# Mutations in a nanobody modelled against a Cytophagales DUF2383 protein

The starting design was a 123-residue nanobody (VHH) that sat against a helical surface of its target, a DUF2383 domain-containing protein from Cytophagales. All structures and binding effects described here were computed, and none was measured.

Target sequence: MTHSREISHLNTLVSLHYDRIACYAQATDLLTPVAKGLDAAPFFAQLAQGCLHAVRELTAEIKRLGGVPAAAQTLGGKTLLLWMEVQTAVSGNALQTIMGSCLRMNRMAVRGYERAMGSQAAFSDTVRQQLLDQKIGLEATSTLIQTYKDLQRSYLVSEQV

Starting nanobody: QVQLQESGGGLVQAGGSLRLSCAASGQTFSDAHFGWFRQAPGKEREFVALIFSIFNITYYADSVQGRFTISRDNAETTVYLQMNSLKPEDTAVYYCAAFERSKRRRRELDVYWGQGTQVTVSS

Residues are numbered sequentially along each chain, not by an antibody scheme. The nanobody covered a largely hydrophobic strip running from target L75 to V90. At one end, CDR2 residues F55 and I57 lay against target L75, with I57 also reaching T79. In the middle, binder F47, L50, F52 and Y59 surrounded target W83, while binder H33, F52 and I54 met target L82. Further along, binder L50, F99 and L109 covered target V86, and framework residues F37 and W113 joined F99 against target V90. CDR3 added salt bridges from R101 to target E85 and from R107 to target D29.

Step 1. The CDR2 mutation L50F left predicted binding about the same as in the starting design and was not kept. Phenylalanine rested against target W83 and V86, as leucine had, although elsewhere binder R107 lost its backbone hydrogen bond to target Q26. The site appeared to accept a larger hydrophobic side chain without benefiting from it.

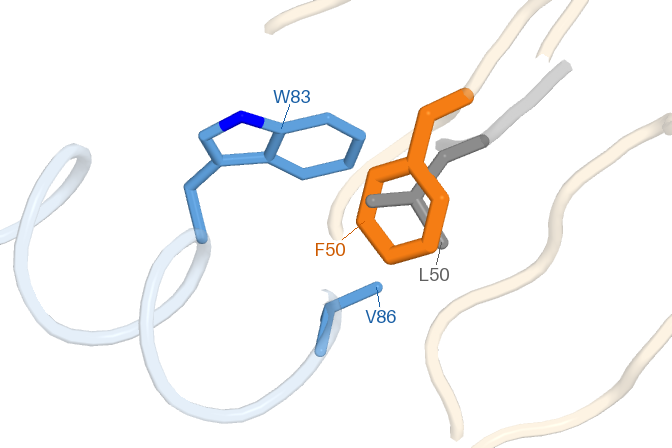
Binder L50F beside target W83 and V86, with the old side chain in gray, the new one in orange and target residues in blue. The close-ups each come from a single predicted structure, whose polar contacts are dashed; some don't hold up in repeat predictions, and the text doesn't count them.

Step 2. With F52I in CDR2, the nanobody was predicted to bind more weakly than the starting design. The phenylalanine ring had spanned target T79, L82 and W83, whereas the isoleucine variant could not be placed reliably. A shorter, branched side chain may have fitted that broad surface poorly, and F52 was retained.

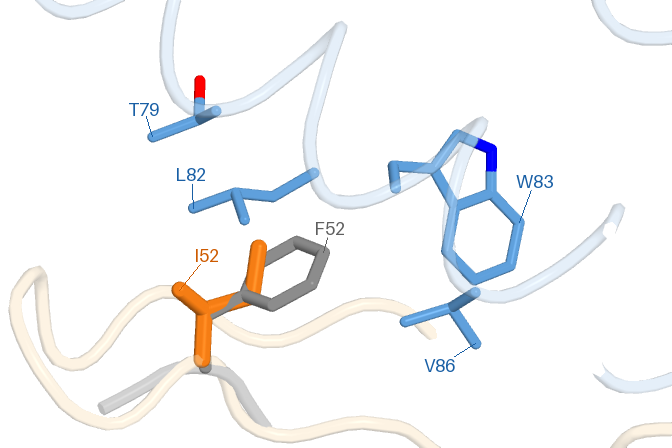
Binder F52I with target T79, L82, W83 and V86.

Step 3. R105W, in CDR3, came out behind the starting design in the prediction and was dropped. Neither arginine nor tryptophan held a consistent contact with the target. Nearby, binder R107 gained packing against target D29 and lost its backbone hydrogen bond to Q26, but these shifts did not clearly explain the decline.

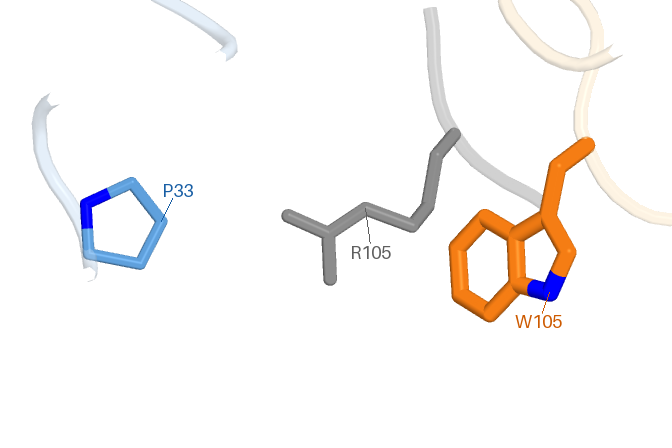
Binder R105W and target P33.

Step 4. The CDR3 mutant R107H was predicted to bind more tightly and became the best design so far. Arginine had formed a salt bridge with target D29 and met Q26 through packing and a backbone hydrogen bond. Histidine instead nestled among target Q26, D29, L30 and E85, with a hydrogen bond to E85. Binder R105 also came to rest on target P33, while binder H33 and I57 loosened from target L82 and L75, respectively. A compact ring able both to pack and to hydrogen-bond probably suited this partly polar site better than a long, flexible cation.

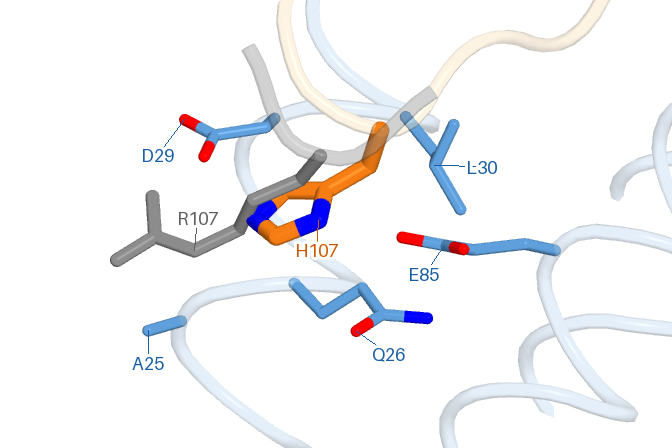
Binder R107H among target A25, Q26, D29, L30 and E85.

Step 5. F52S in CDR2, combined with F99D and R101K in CDR3, was far inferior by the score to the R107H design and was discarded. Before the change, binder F52 had covered target L82 and W83, F99 had covered target V86, A89 and V90, and R101 had paired with target E85. The variant had no dependable pose. Placing a charged aspartate against a nonpolar patch was a plausible cost, but its effect could not be separated from the others.

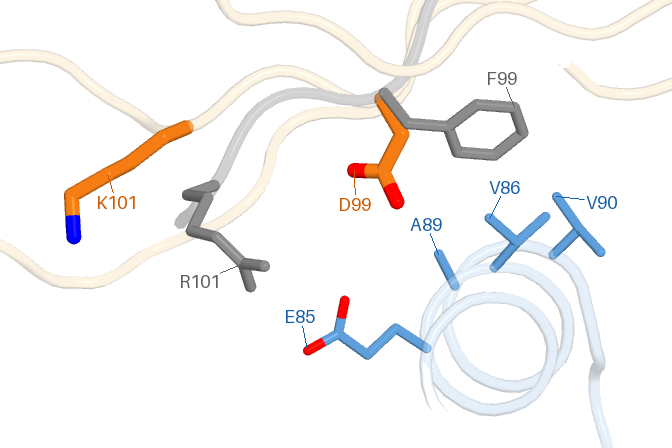
Binder F99D and R101K, overlaid on the earlier design's pose, with target E85, V86, A89 and V90.

Step 6. E108R reversed a charge in CDR3 and came out level with the best design so far in the prediction. Glutamate had only grazed target L30, whereas arginine lay against L30 and T88. Binder H33 and I57 regained their packing, but binder R105 left target P33, and H107 gave up target E85 for a hydrogen bond to D29. The gains and losses may have cancelled, and the mutation was not kept.

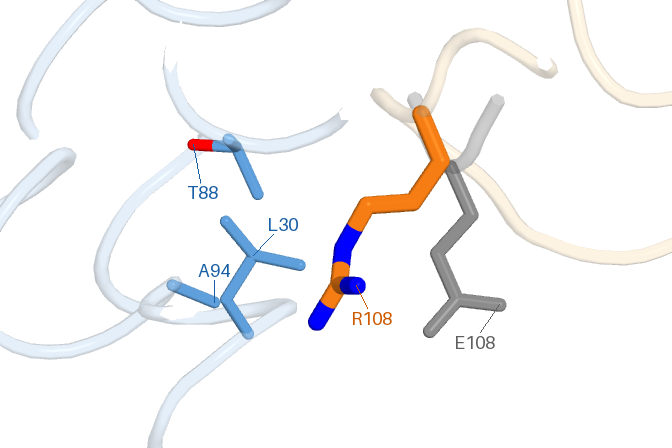
Binder E108R with target L30, T88 and A94.

Step 7. The CDR3 mutant L109G was predicted to bind far more weakly and was rejected. Leucine had lain across target E85 and V86, and without it the model found no reliable placement. Glycine removes the side chain and makes the backbone more flexible, so lost packing, a looser loop or both could have been responsible.

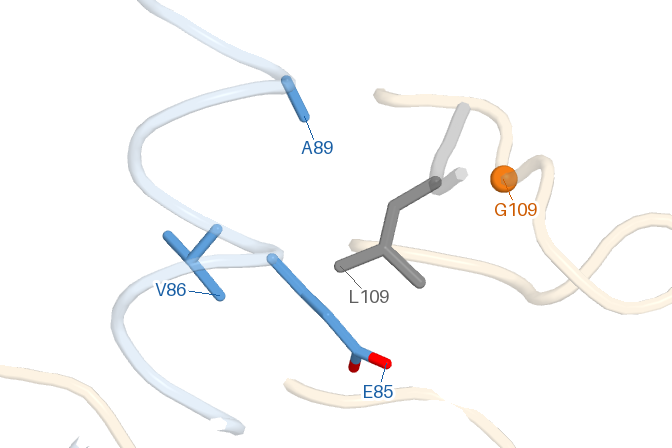
Binder L109G, overlaid on the earlier design's pose, with target E85, V86 and A89.

Step 8. H33V, L50M and L109H, one in each CDR, together fell far behind in the prediction and were not carried forward. Binder H33 had been in marginal contact with target L82, while L50 had rested on target W83 and V86, and L109 on target E85 and V86. The new contacts were too uncertain to read. The result agreed with step 7 in suggesting a need for leucine at position 109, although the other mutations may have contributed.

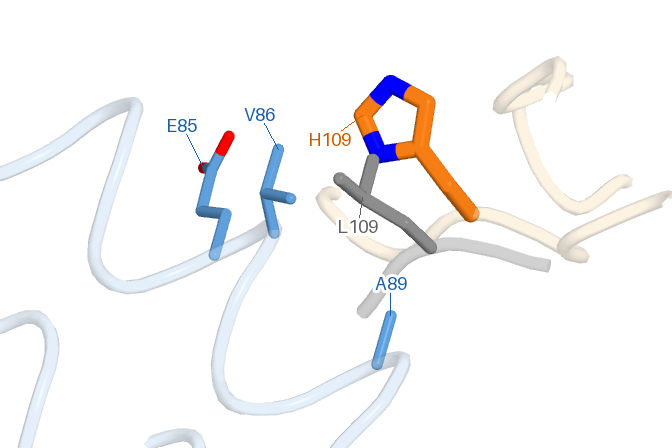
Binder L109H, superposed on the earlier design's pose, beside target E85, V86 and A89.

Step 9. The CDR2 combination F52L, I57F and Y59T was far inferior by the score and was set aside. It removed the rings of binder F52 and Y59, both of which had touched target W83, and added one at position 57, where isoleucine had only brushed target L75 and T79. No trustworthy pose emerged. Thinner cover over target W83 was one possible cause, and crowding at binder position 57 another.

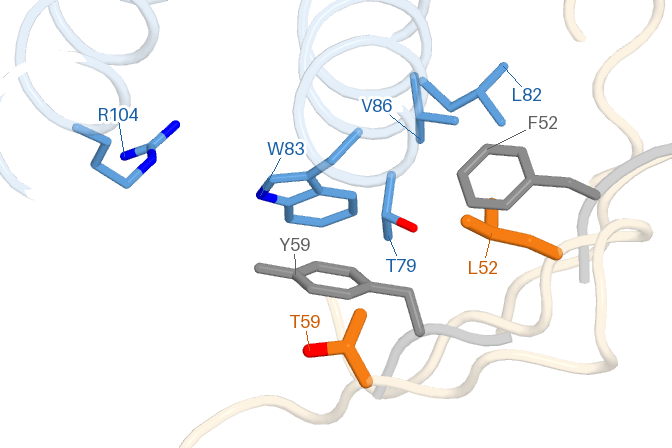
Binder F52L and Y59T with target T79, L82, W83, V86 and R104.

Step 10. T28S in CDR1 made no appreciable difference to predicted binding and was not adopted. Neither residue made steady contact with the target, so exchanging one small hydroxyl side chain for another presumably left the interface undisturbed.

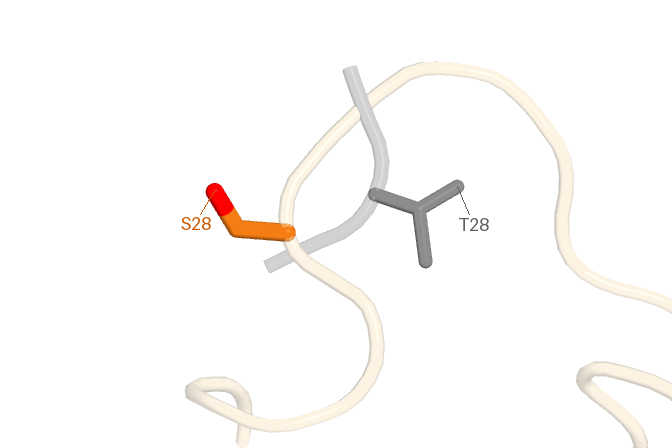
Binder T28S, with no target residue close enough to be drawn.

Step 11. F52L, now made alone, was predicted to bind more weakly than the best design so far, and phenylalanine again stayed. Leucine kept the contact with target L82 but no longer reached W83, and binder H107 lost its packing and hydrogen bond with target E85. Together with step 2, this suggested that an aliphatic side chain was not a direct substitute for the flat ring.

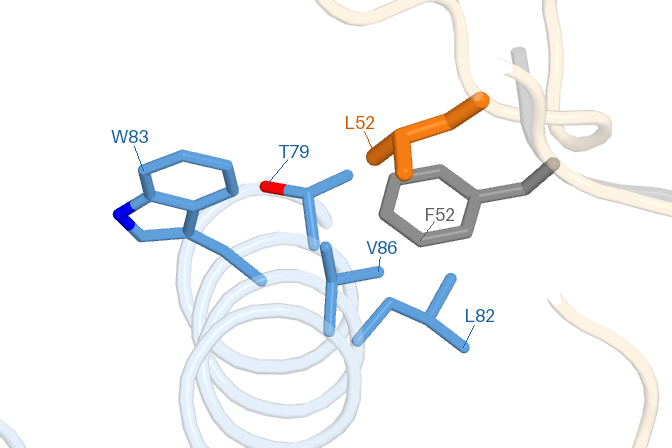
Binder F52L beside target T79, L82, W83 and V86.

Step 12. F52G and Y59F in CDR2, together with H107S in CDR3, were about equal by the score to the best design so far and were not kept. Glycine scarcely reached target L82, but binder H33 and L50 now packed against it, and F59 covered target T79 as well as W83. Of the histidine's partners, serine retained only target D29, and binder R105 left target P33. Neighbouring side chains may have compensated for the missing ring, so F52 appeared dispensable in this particular combination.

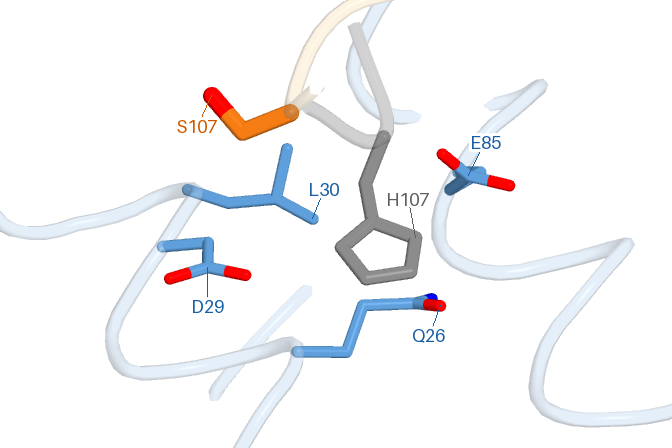
Binder H107S with target Q26, D29, L30 and E85.

Step 13. Combining I57T in CDR2 with E100V and E108R in CDR3 left predicted binding essentially unchanged, so the R107H design stood. Threonine settled against target T79, which isoleucine had only skimmed, and arginine made firmer contact with target L30 than glutamate had. Position 100 had no steady partner either way. Binder H33 and F52 gained packing on target L82 and T79, respectively, but R105 lost target P33, and H107 left target L30 and moved its hydrogen bond from E85 to D29. As in step 6, contacts seemed to be redistributed without net benefit.

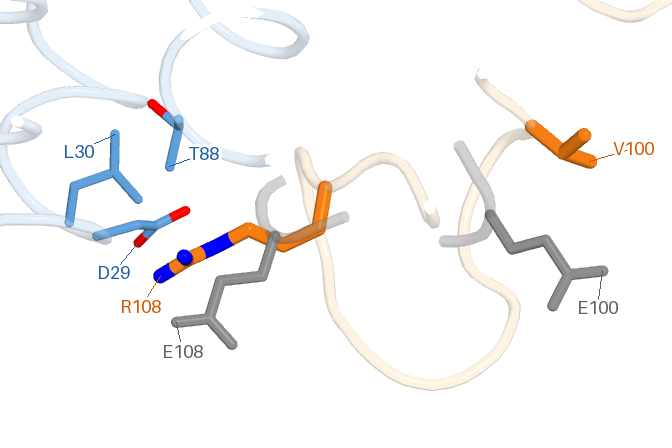
Binder E108R and E100V with target D29, L30 and T88.

Step 14. V111Y, near the end of CDR3, came out far behind in the prediction and was discarded. Valine had lightly touched target A89 and V90, and the tyrosine variant could not be positioned with confidence. The light contact may not have meant spare room, since a bulky ring could have crowded the target helix or displaced the binder's own loop.

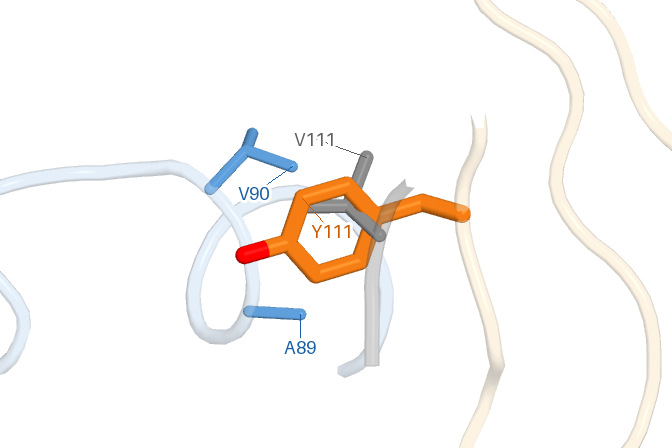
Binder V111Y beside target A89 and V90.

Step 15. The CDR2 mutation I54V was superior by the score and joined R107H in the best design so far. Although I54 had touched target L82 in the starting design, neither isoleucine nor valine held a steady target contact in this comparison. The contacts therefore did not explain why a side chain shorter by one carbon was favored.

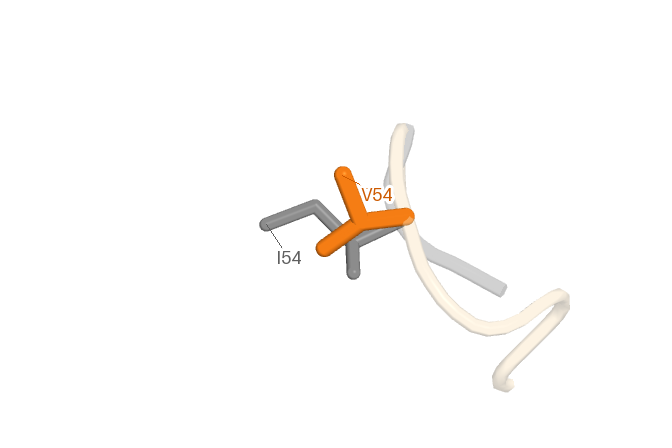
Binder I54V, with no target residue near enough to be shown.

Step 16. I57T, made alone on the new background, tied with it in the prediction and was not kept. Isoleucine had lain against target L75 and T79 in this design, and threonine retained only T79. The position appeared to tolerate a smaller, more polar side chain.

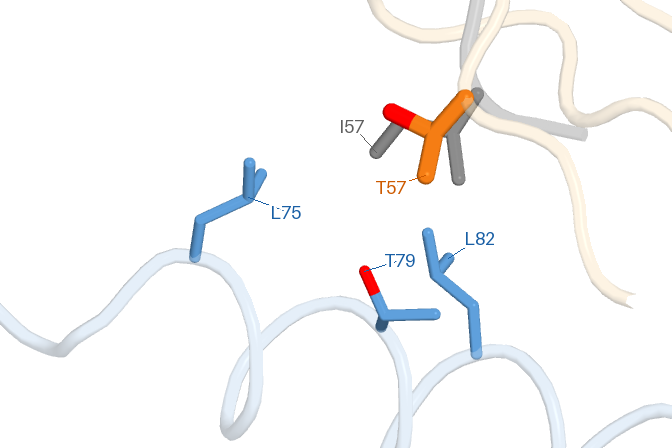
Binder I57T with target L75, T79 and L82.

Step 17. With F99L in CDR3, the design was predicted to bind more weakly, and F99 was retained. Phenylalanine had stretched across target V86, A89 and V90, whereas leucine reached only V86. As both are hydrophobic, the breadth of the ring was probably what this patch favored.

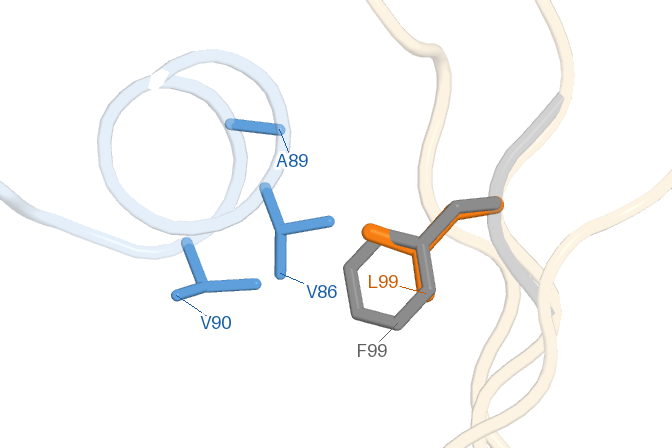
Binder F99L with target V86, A89 and V90.

Step 18. D31T and F34V in CDR1, together with I57T in CDR2, came out ahead of the best design so far in the prediction, and all three were kept. Positions 31 and 34 had no consistent target contact before or after. Threonine 57 preserved the isoleucine's packing on target L75 and T79 and added a hydrogen bond to T79. Binder H33, F52 and F55 also gained packing on target L82, T79 and L75, respectively. Because I57T alone had been neutral, one or both CDR1 mutations probably contributed, perhaps by adjusting how the loops sat, but neither was tested separately.

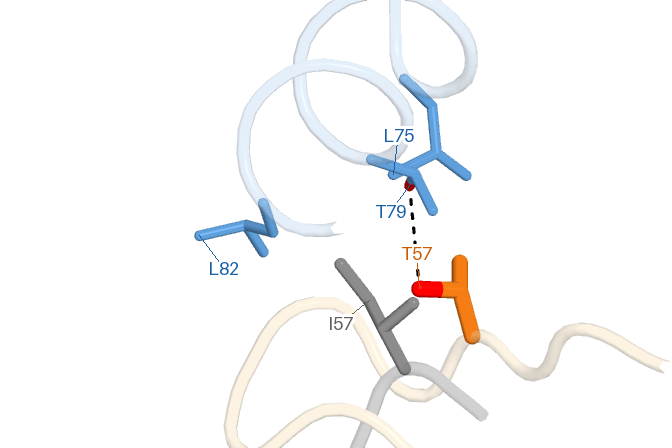
Binder I57T beside target L75, T79 and L82.

The design from step 18 was the best overall. It carried D31T, F34V, I54V, I57T and R107H, was predicted to bind far more tightly than the starting design, and had a confidently modelled interface.

Final nanobody: QVQLQESGGGLVQAGGSLRLSCAASGQTFSTAHVGWFRQAPGKEREFVALIFSVFNTTYYADSVQGRFTISRDNAETTVYLQMNSLKPEDTAVYYCAAFERSKRRRHELDVYWGQGTQVTVSS

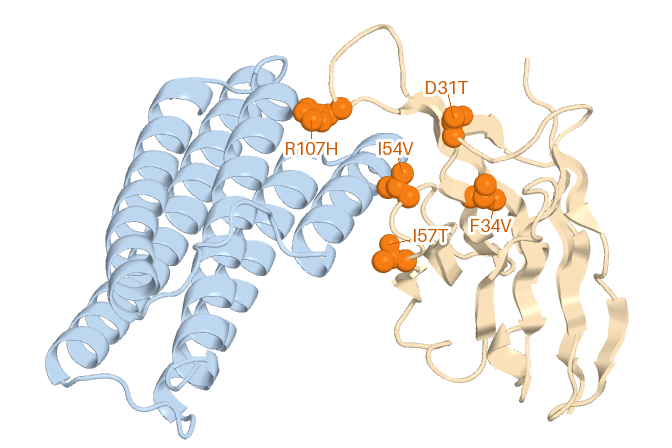
The whole final complex, with the target in pale blue, the binder in pale orange and the side chains that differ from the start as orange spheres.

Taken together, the predictions favored broad hydrophobic cover of the target helix from L75 to V90. Binder F47, L50, F52 and Y59 enclosed target W83, while F99, L109, V111 and W113 covered the stretch from target E85 to V90. Single mutations supported phenylalanine at binder positions 52 and 99, leucine at 109 and a compact valine at 111. Near target L75 and T79, the favored arrangement paired binder F55 with a hydrogen-bonding threonine at 57, though that threonine came out ahead only alongside the CDR1 mutations.

At the polar edge formed by target Q26, D29 and E85, the predictions preferred histidine to arginine at binder position 107. In the final model, binder R101 and R106 supplied salt bridges to target E85 and D29, and R105 met target P33 and the backbone of D29. A further arginine at binder position 108 brought no gain. The changes to avoid were glycine at 109, tyrosine at 111, tryptophan at 105, and isolated replacements of the rings at 52 or 99 by aliphatic side chains. Loss of the ring at 52 was tolerated only in a combination where neighbouring binder residues covered the same target surface.